# A helical minibinder on a DNA specificity domain

The starting design was a 77-residue minibinder that laid its second and third helices against a largely helical surface. Its target was a type I restriction modification DNA specificity domain-containing protein from Bacillota.

Target sequence: MLFKLLTYAWEQRKLGELLIPSTEKNNTGKYTQDDVLAASLGTELTKKHIFFGLRSTEESIKNYRIVNKGDVIYTKSPIKGYPNGIIKTNKGIEGIVPSLYCVYNSVSDVNSSIIQSYFEDKSRLDAYLYPLVNVGARNNVNITDLGFLEGNICIPHDIDEQNRIVDFIEKLSNLITIHQREVNFNKLKGGISNVRKNKKD

Starting design: SLLEILKEELEETQDEKAKEFILFSQQAMNRLKILVKIVKEEEEKEIVKEMIKEIKEVFKKYGINNLKELDEIEKKL

Predicted structure:
């Protein structure tokens, strides 16, 4: 499987050849606070559950940017250990993100999930963002929607190669996610197996 | 670590594909190290073993002969 990936041409691609800025906003109010997607380290982009006490107003949510499946987002704001932000691909259902975030549609000859995989490596992320971000005084990330697209990434030219890489990494991640859910469930129940609920007749 | 060994063996070539392969391999290796600690069902262990086999085959084709870290990961299953 991976062996075939190395026999195809890998190439430098300008990110602006793969991604197009999205202008879609939640102006009609179609999406609500329950549709806000959270970008966090080590997790997939997903809808944020209310446990975090998210306090967006109905009015501010109308200015949020729409994120379709396959769209790439750039947080454009610091996260602990990541002063220039992080990059995620929406692999799930559509939602919305704060207006500060950059949102991009992908072109048809790229699997946008490979862009998230590329930037999960901190050295690649830092090398990409450092020359593009004009960091001002304290906690500022100063970059435009088009400015983010000026850099290059190195990925396979062939979309089937991109798909194989993405599928391999995602299969591993899904196995981890399933087991993390089981561990968290057991901690909440004090270690009691949930098999008891399945045995009721 | 296996990634450090890979970098030492490939730095002399300055092969750009090798550098990108190393970085994607790091992503896979990190996930495998987590999985071997938490996977308990035999069906899932077999899936993880097959994925380790795929990575080993790619490393061998690249001329990478030091597979000890992958062997150590597999033993923990």
């Amino acid at each position: 499987m991976l062996f075939k990936l190395l026999t195809y041409a890998w190439e430098q691609r300008k990110l602006g050849e793969l991604l197009i800025p999205s202008t879609e906003k939640n102006n009609t109010g179609k999406y609500t606070q329950d549709d806000v997607l959270a970008a966090s380290l080590g997790t997939e982009l997903t809808k944020k559950h209310i446990f975090f006490g998210l306090r967006s107003t109905e009015e501010s949510i109308k200015n949020y940017r729409i994120v379709n499946k396959g769209d790439v987002i750039y947080t454009k704001s610091p996260i602990k250990g990541y002063p220039n932000g992080i990059i995620k691909t929406n692999k799930g259902i559509e939602g919305i993100v704060p207006s500060l975030y950059c949102v991009y549609n992908s072109v048809s000859d790229v699997n946008s999930s490979i862009i998230q995989s590329y930037f999960e490596d901190k050295s690649r992320l830092d090398a990409y963002l450092y020359p593009l971000v004009n960091v001002g005084a304290r906690n500022n990330v100063n970059i435009t929607d088009l400015g983010f697209l000026e850099g290059n990434i190195c990925i396979p030219h062939d979309i089937d190669e991109q798909n194989r890489i993405v599928d391999f990494i995602e299969k591993l991640s899904n196995l981890i996610t399933i087991h993390q859910r089981e561990v968290n469930f057991n901690k909440l129940k004090g270690g009691i197996s949930n098999v008891r609920k399945n045995k009721k007749d | 670590s296996l990634l450090e060994i890979l970098k030492e063996e490939l730095e002399e070539t300055q092969d750009e594909k090798a550098k990108e392969f190393i970085l994607f391999s790091q992503q896979a290796m990190n996930r495998l190290k987590i999985l071997v600690k938490i996977v308990k069902e035999e069906e899932e262990k077999e899936i993880v073993k097959e994925m380790i086999k795929e990575i080993k085959e790619v490393f061998k084709k690249y001329g990478i002969n030091n597979l000890k870290e992958l062997d150590e990961i597999e033993k923990k299953l």

Every structure and binding verdict here came from computation, not measurement.

The binder's second helix ran from the target's Trp10 and Arg124 to its Ile176 and His179. The third reached back past the target's Phe168 to Phe3 and Leu6. Each variant was built on, and compared with, the current lead, initially this design.

## F24S, Q27E and M51I

With F24S, Q27E and M51I, the modelled interface deteriorated sharply. The binder's Phe24 had filled a pocket including target Trp10, Tyr118 and Ile165, Gln27 had hydrogen-bonded to the target's Ser117 backbone, and Met51 had covered target Phe168. No reliable pose emerged to show which change mattered.

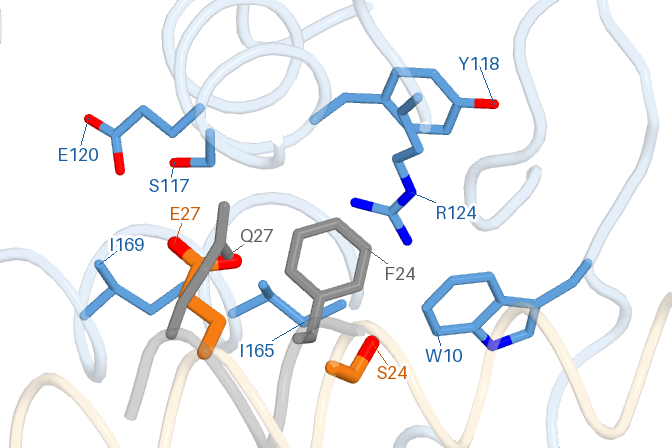
F24S and Q27E, overlaid on the earlier pose near target Trp10, Ser117 and Tyr118, with old side chains gray, new ones orange and target residues blue. Each close-up shows one of several predicted models, with close polar atoms joined by dashes; some don't hold up in repeat predictions, and the text doesn't count them.

## F24S, I55M and Y62Q

The variant combining F24S, I55M and Y62Q ranked lower. Ser24 traded the pocket contacts for a hydrogen bond to target Arg124, while Met55 and Gln62 still met target Phe168 and Leu6, respectively. The emptied pocket seemed the likeliest cause, though that edit was not isolated.

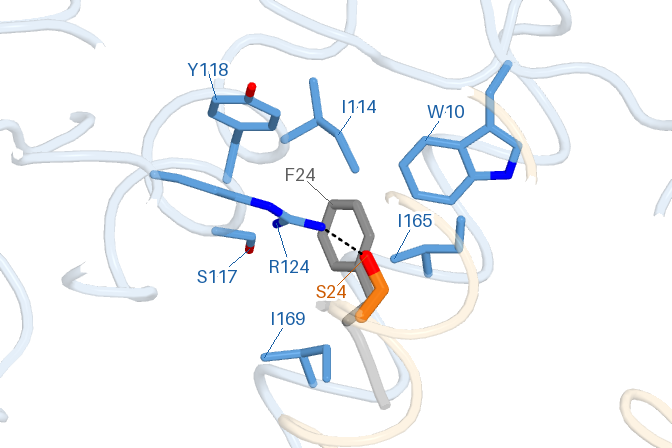
F24S among target Trp10, Ile114, Tyr118 and Ile165.

## L23F, R31F and I38F

Together, L23F, R31F and I38F came out far behind in the prediction. On the second helix, Arg31 had formed a salt bridge with target Glu120 and a hydrogen bond with Ser173, neither possible for phenylalanine. Binder Leu23 and Ile38 had touched target Arg124 and His179. Where the new rings sat was uncertain.

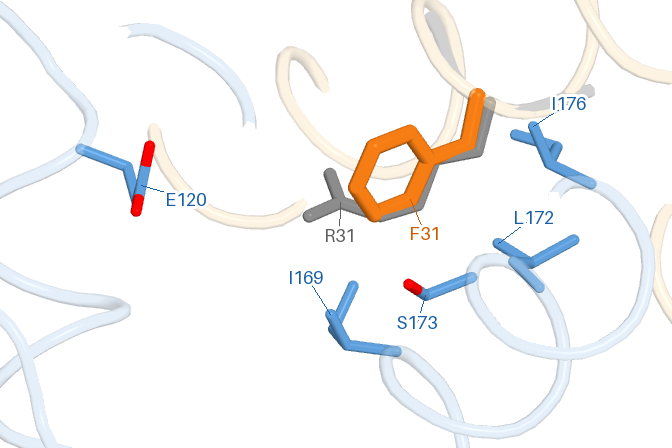
R31F beside target Glu120, Leu172 and Ser173.

## Q27M, R31I and V58E

After Q27M, R31I and V58E, the modelled interaction got much weaker, with no dependable pose. The second helix gave up polar groups that had bonded to the target, and a charge replaced the valine facing target Leu2, Phe3 and Leu6. Any of these could have contributed.

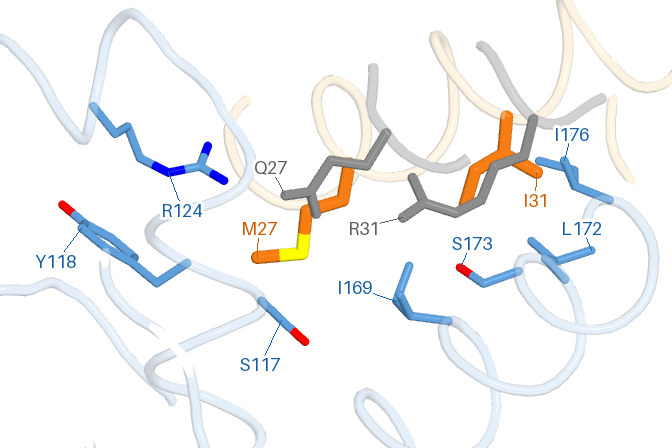
R31I and Q27M near target Ser117, Ile169 and Ser173.

## E20L, F24I and L35F

The combination of E20L, F24I and L35F ranked lower. Leucine could not keep Glu20's salt bridge to target Arg124, the pocket-filling ring was gone, and a bulkier residue replaced Leu35, which had rested on target Leu172, Leu175 and Ile176. The pose was too uncertain to separate these effects.

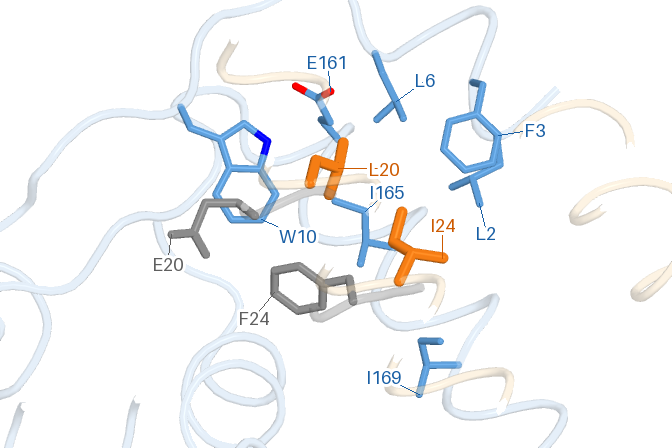
F24I and E20L with target Leu6, Trp10 and Ile165.

## E16D, R31Q and K61L

Under E16D, R31Q and K61L, the modelled interface deteriorated greatly and the binder found no clear placement. Its Glu16 had made no consistent contact, and Lys61 had touched target Phe3. Losing Arg31's charge opposite target Glu120 was one plausible cause.

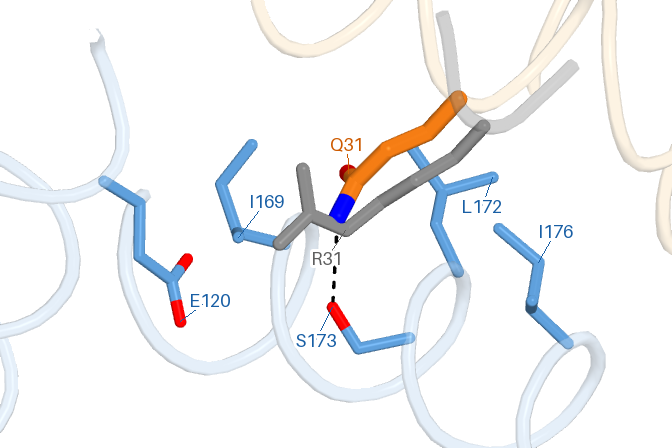
R31Q near target Glu120, Ser173 and Ile176.

## K17R

K17R left the ranking essentially unchanged. Early in the second helix, arginine kept lysine's contact with target Trp10 and also reached Cys154. The extra reach brought no clear predicted benefit, so Lys17 stayed.

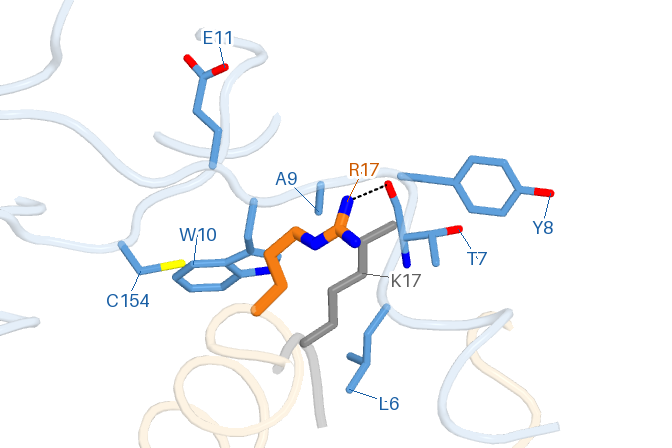
K17R beside target Trp10 and Cys154.

## A28E

A28E alone made the modelled interaction far weaker. Ala28, midway along the second helix, had sat against target Phe168. The variant lacked a trustworthy pose, but a longer, charged side chain probably suited this close, hydrophobic spot poorly.

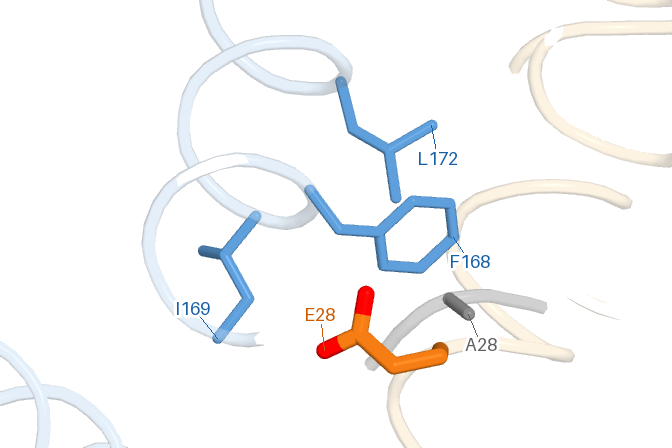
A28E facing target Phe168, Ile169 and Leu172.

## V58N

With V58N, the modelled interface improved, and this variant replaced the starting design as the current lead. On the third helix, valine had touched target Leu2, Phe3 and Leu6, whereas asparagine touched only Phe3. These contacts did not explain the gain.

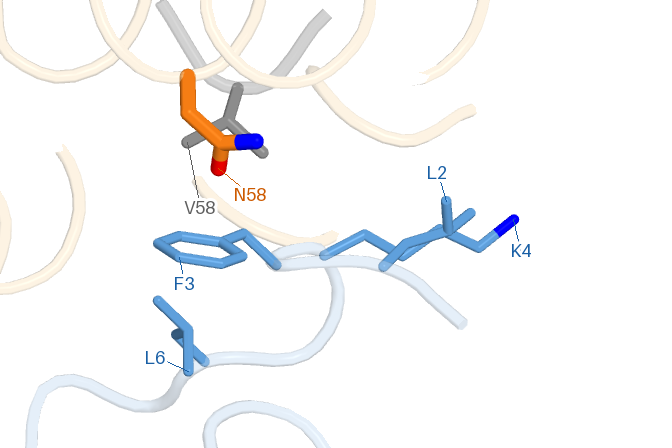
V58N beside target Leu2, Phe3 and Leu6.

## I5T, K17L and R31S

Adding I5T, K17L and R31S gave a variant that ranked much lower and could not be placed reliably. Binder Ile5 had lacked a steady partner, while Lys17 had lain against target Trp10. Serine offered neither Arg31's charge nor its reach along the target helix, a possible reason for the loss.

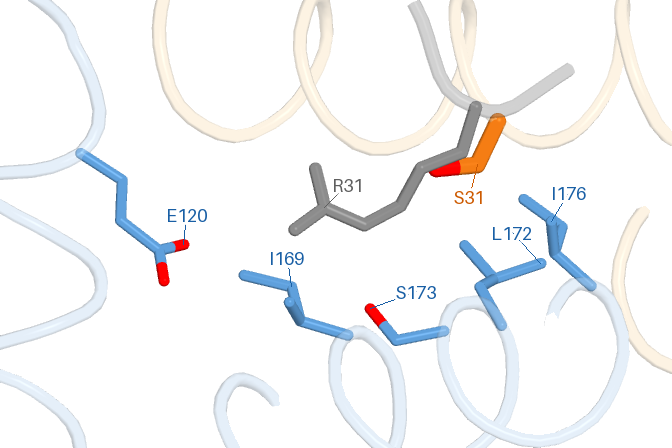
R31S near target Glu120, Leu172 and Ser173.

## E20P and A28G

The pair E20P and A28G came out far behind in the prediction, without a convincing pose. Glu20 had paired with target Arg124, and Ala28 had met target Phe168. Proline and glycine both tend to destabilize helices, so the second helix itself may have suffered.

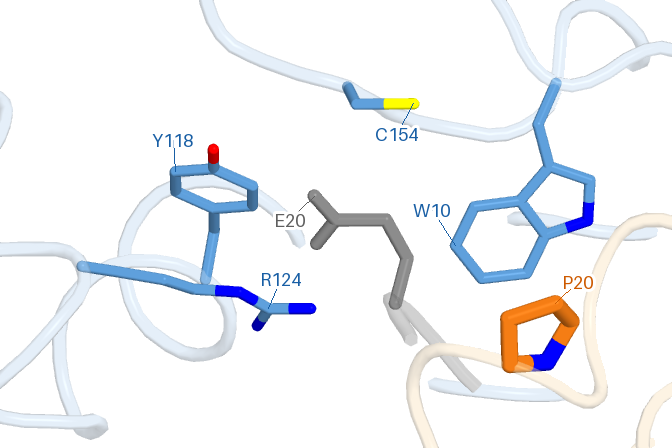
E20P overlaid on the earlier pose, near target Trp10, Arg124 and Cys154.

## E20S and I55F

The pair E20S and I55F came out far ahead in the prediction and joined V58N in the current lead. Ser20 gave up the salt bridge but hydrogen-bonded to target Arg124 and the Cys154 backbone. Phe55 met target Phe168 as isoleucine had, now with an aromatic ring.

The pose also shifted: binder Lys17 gained hydrogen bonds to the backbone of target Thr7 and Trp10, and binder Phe21 reached Trp10. The shorter serine may have allowed a closer fit and the ring broader packing, but neither edit was tested alone.

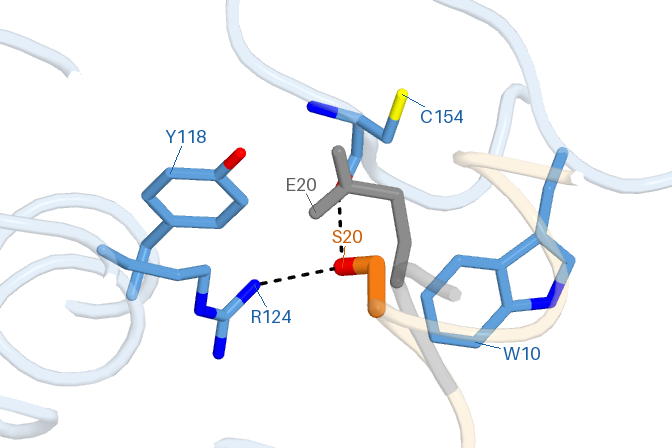
E20S among target Trp10, Arg124 and Cys154.

## M51L

M51L ranked about level with the current lead and was not kept. On the third helix, leucine covered target Phe168, Lys171 and Leu172 just as methionine had. A salt bridge appeared between binder Glu54 and target Lys171, without evident benefit.

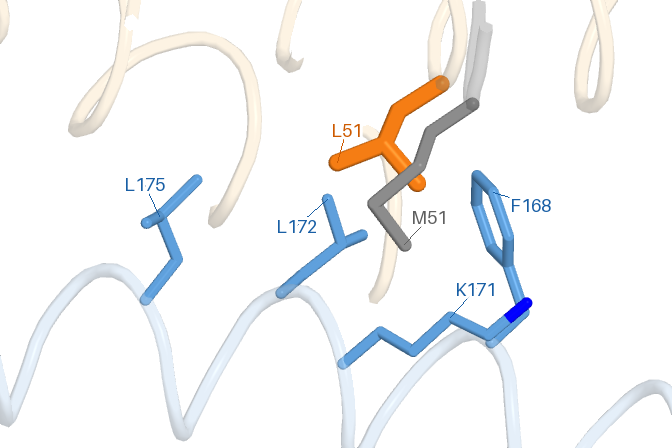
M51L against target Phe168, Lys171 and Leu172.

## L10A, L23A and V39I

With L10A, L23A and V39I, the modelled interaction got stronger, and all three were carried forward. Ala10, on the first helix, lost leucine's contact with target Phe3. Ala23 still met target Asp121 and Arg124, and loop residue 39 still only grazed target His179. The contacts offered no clear explanation.

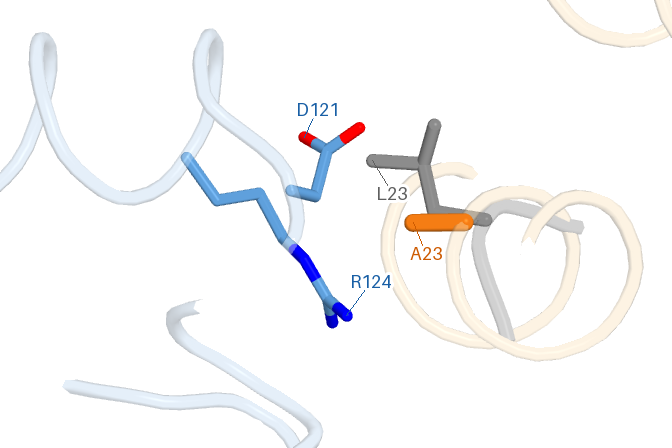
L23A beside target Asp121 and Arg124.

## F24Y and Y62V

The variant carrying F24Y and Y62V ranked far lower. Tyr24 stayed in the pocket and hydrogen-bonded to the target's Ile114 backbone, but lost touch with Arg124. Val62 kept target Leu6 while losing Leu5 and Tyr62's hydrogen bonds to target Trp10 and Glu161. The salt bridge from binder Lys61 to Glu161 also vanished. A crowded pocket, the lost bonds, or both could have been responsible.

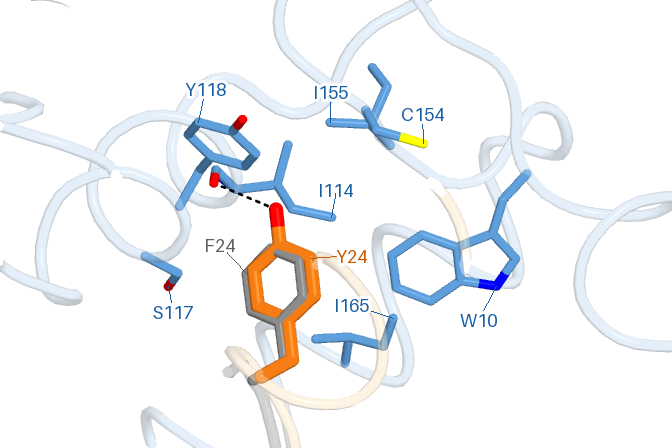
F24Y among target Trp10, Ile114 and Tyr118.

## M51L on the updated lead

Tried again, M51L made no real difference to the modelled interface. Leucine once more matched methionine's contacts, suggesting that either hydrophobic side chain served. Met51 remained.

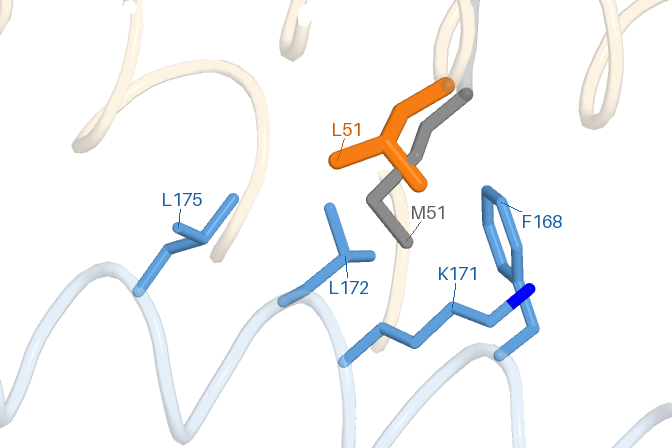
M51L near target Phe168, Leu172 and Leu175.

## E54A

E54A came out roughly even in the prediction and was not adopted. Alanine lost the contact that Glu54 had made from the third helix to target Phe168, which therefore appeared dispensable.

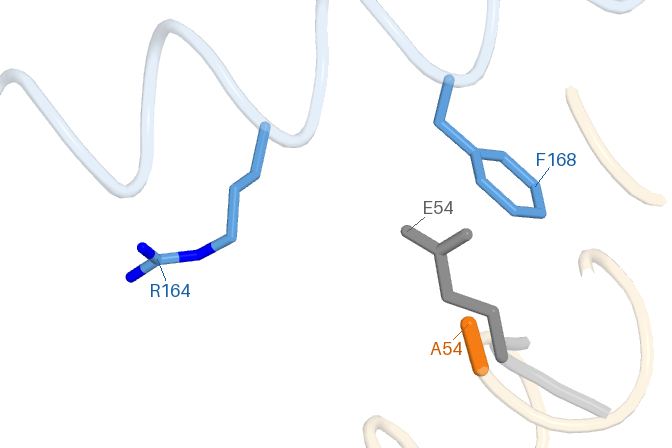
E54A near target Arg164 and Phe168.

## The design with L10A, E20S, L23A, V39I, I55F and V58N

The best design overall carried these six edits, ranked far higher than the start and had a confidently predicted interface.

Final design: SLLEILKEEAEETQDEKAKSFIAFSQQAMNRLKILVKIIKEEEEKEIVKEMIKEFKENFKKYGINNLKELDEIEKKL

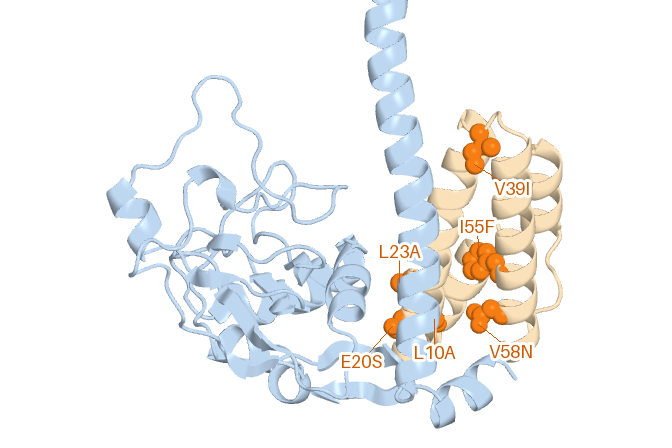
The final complex, with the target pale blue, the binder pale orange and side chains differing from the start as orange spheres.

For this target, the predictions favored a hydrophobic binder face edged with polar bonds. Phe24 filled the pocket by target Trp10 and Tyr118, small Ala28 fitted against target Phe168, and long, positive Arg31 reached target Glu120 and Ser173. Every variant replacing Phe24 or Arg31 ranked lower, though always with other edits present. Binder Leu32, Leu35 and methionine or leucine at 51 covered target Leu172, while binder Tyr62 supplied both packing and hydrogen bonds.

The predictions also preferred a small, polar serine at binder position 20 together with phenylalanine at 55, asparagine at 58, and Ala10, Ala23 and Ile39 as a group. They argued directly against glutamate at 28 and, from combined edits, against pairing Tyr24 with Val62 or putting helix breakers into the second helix.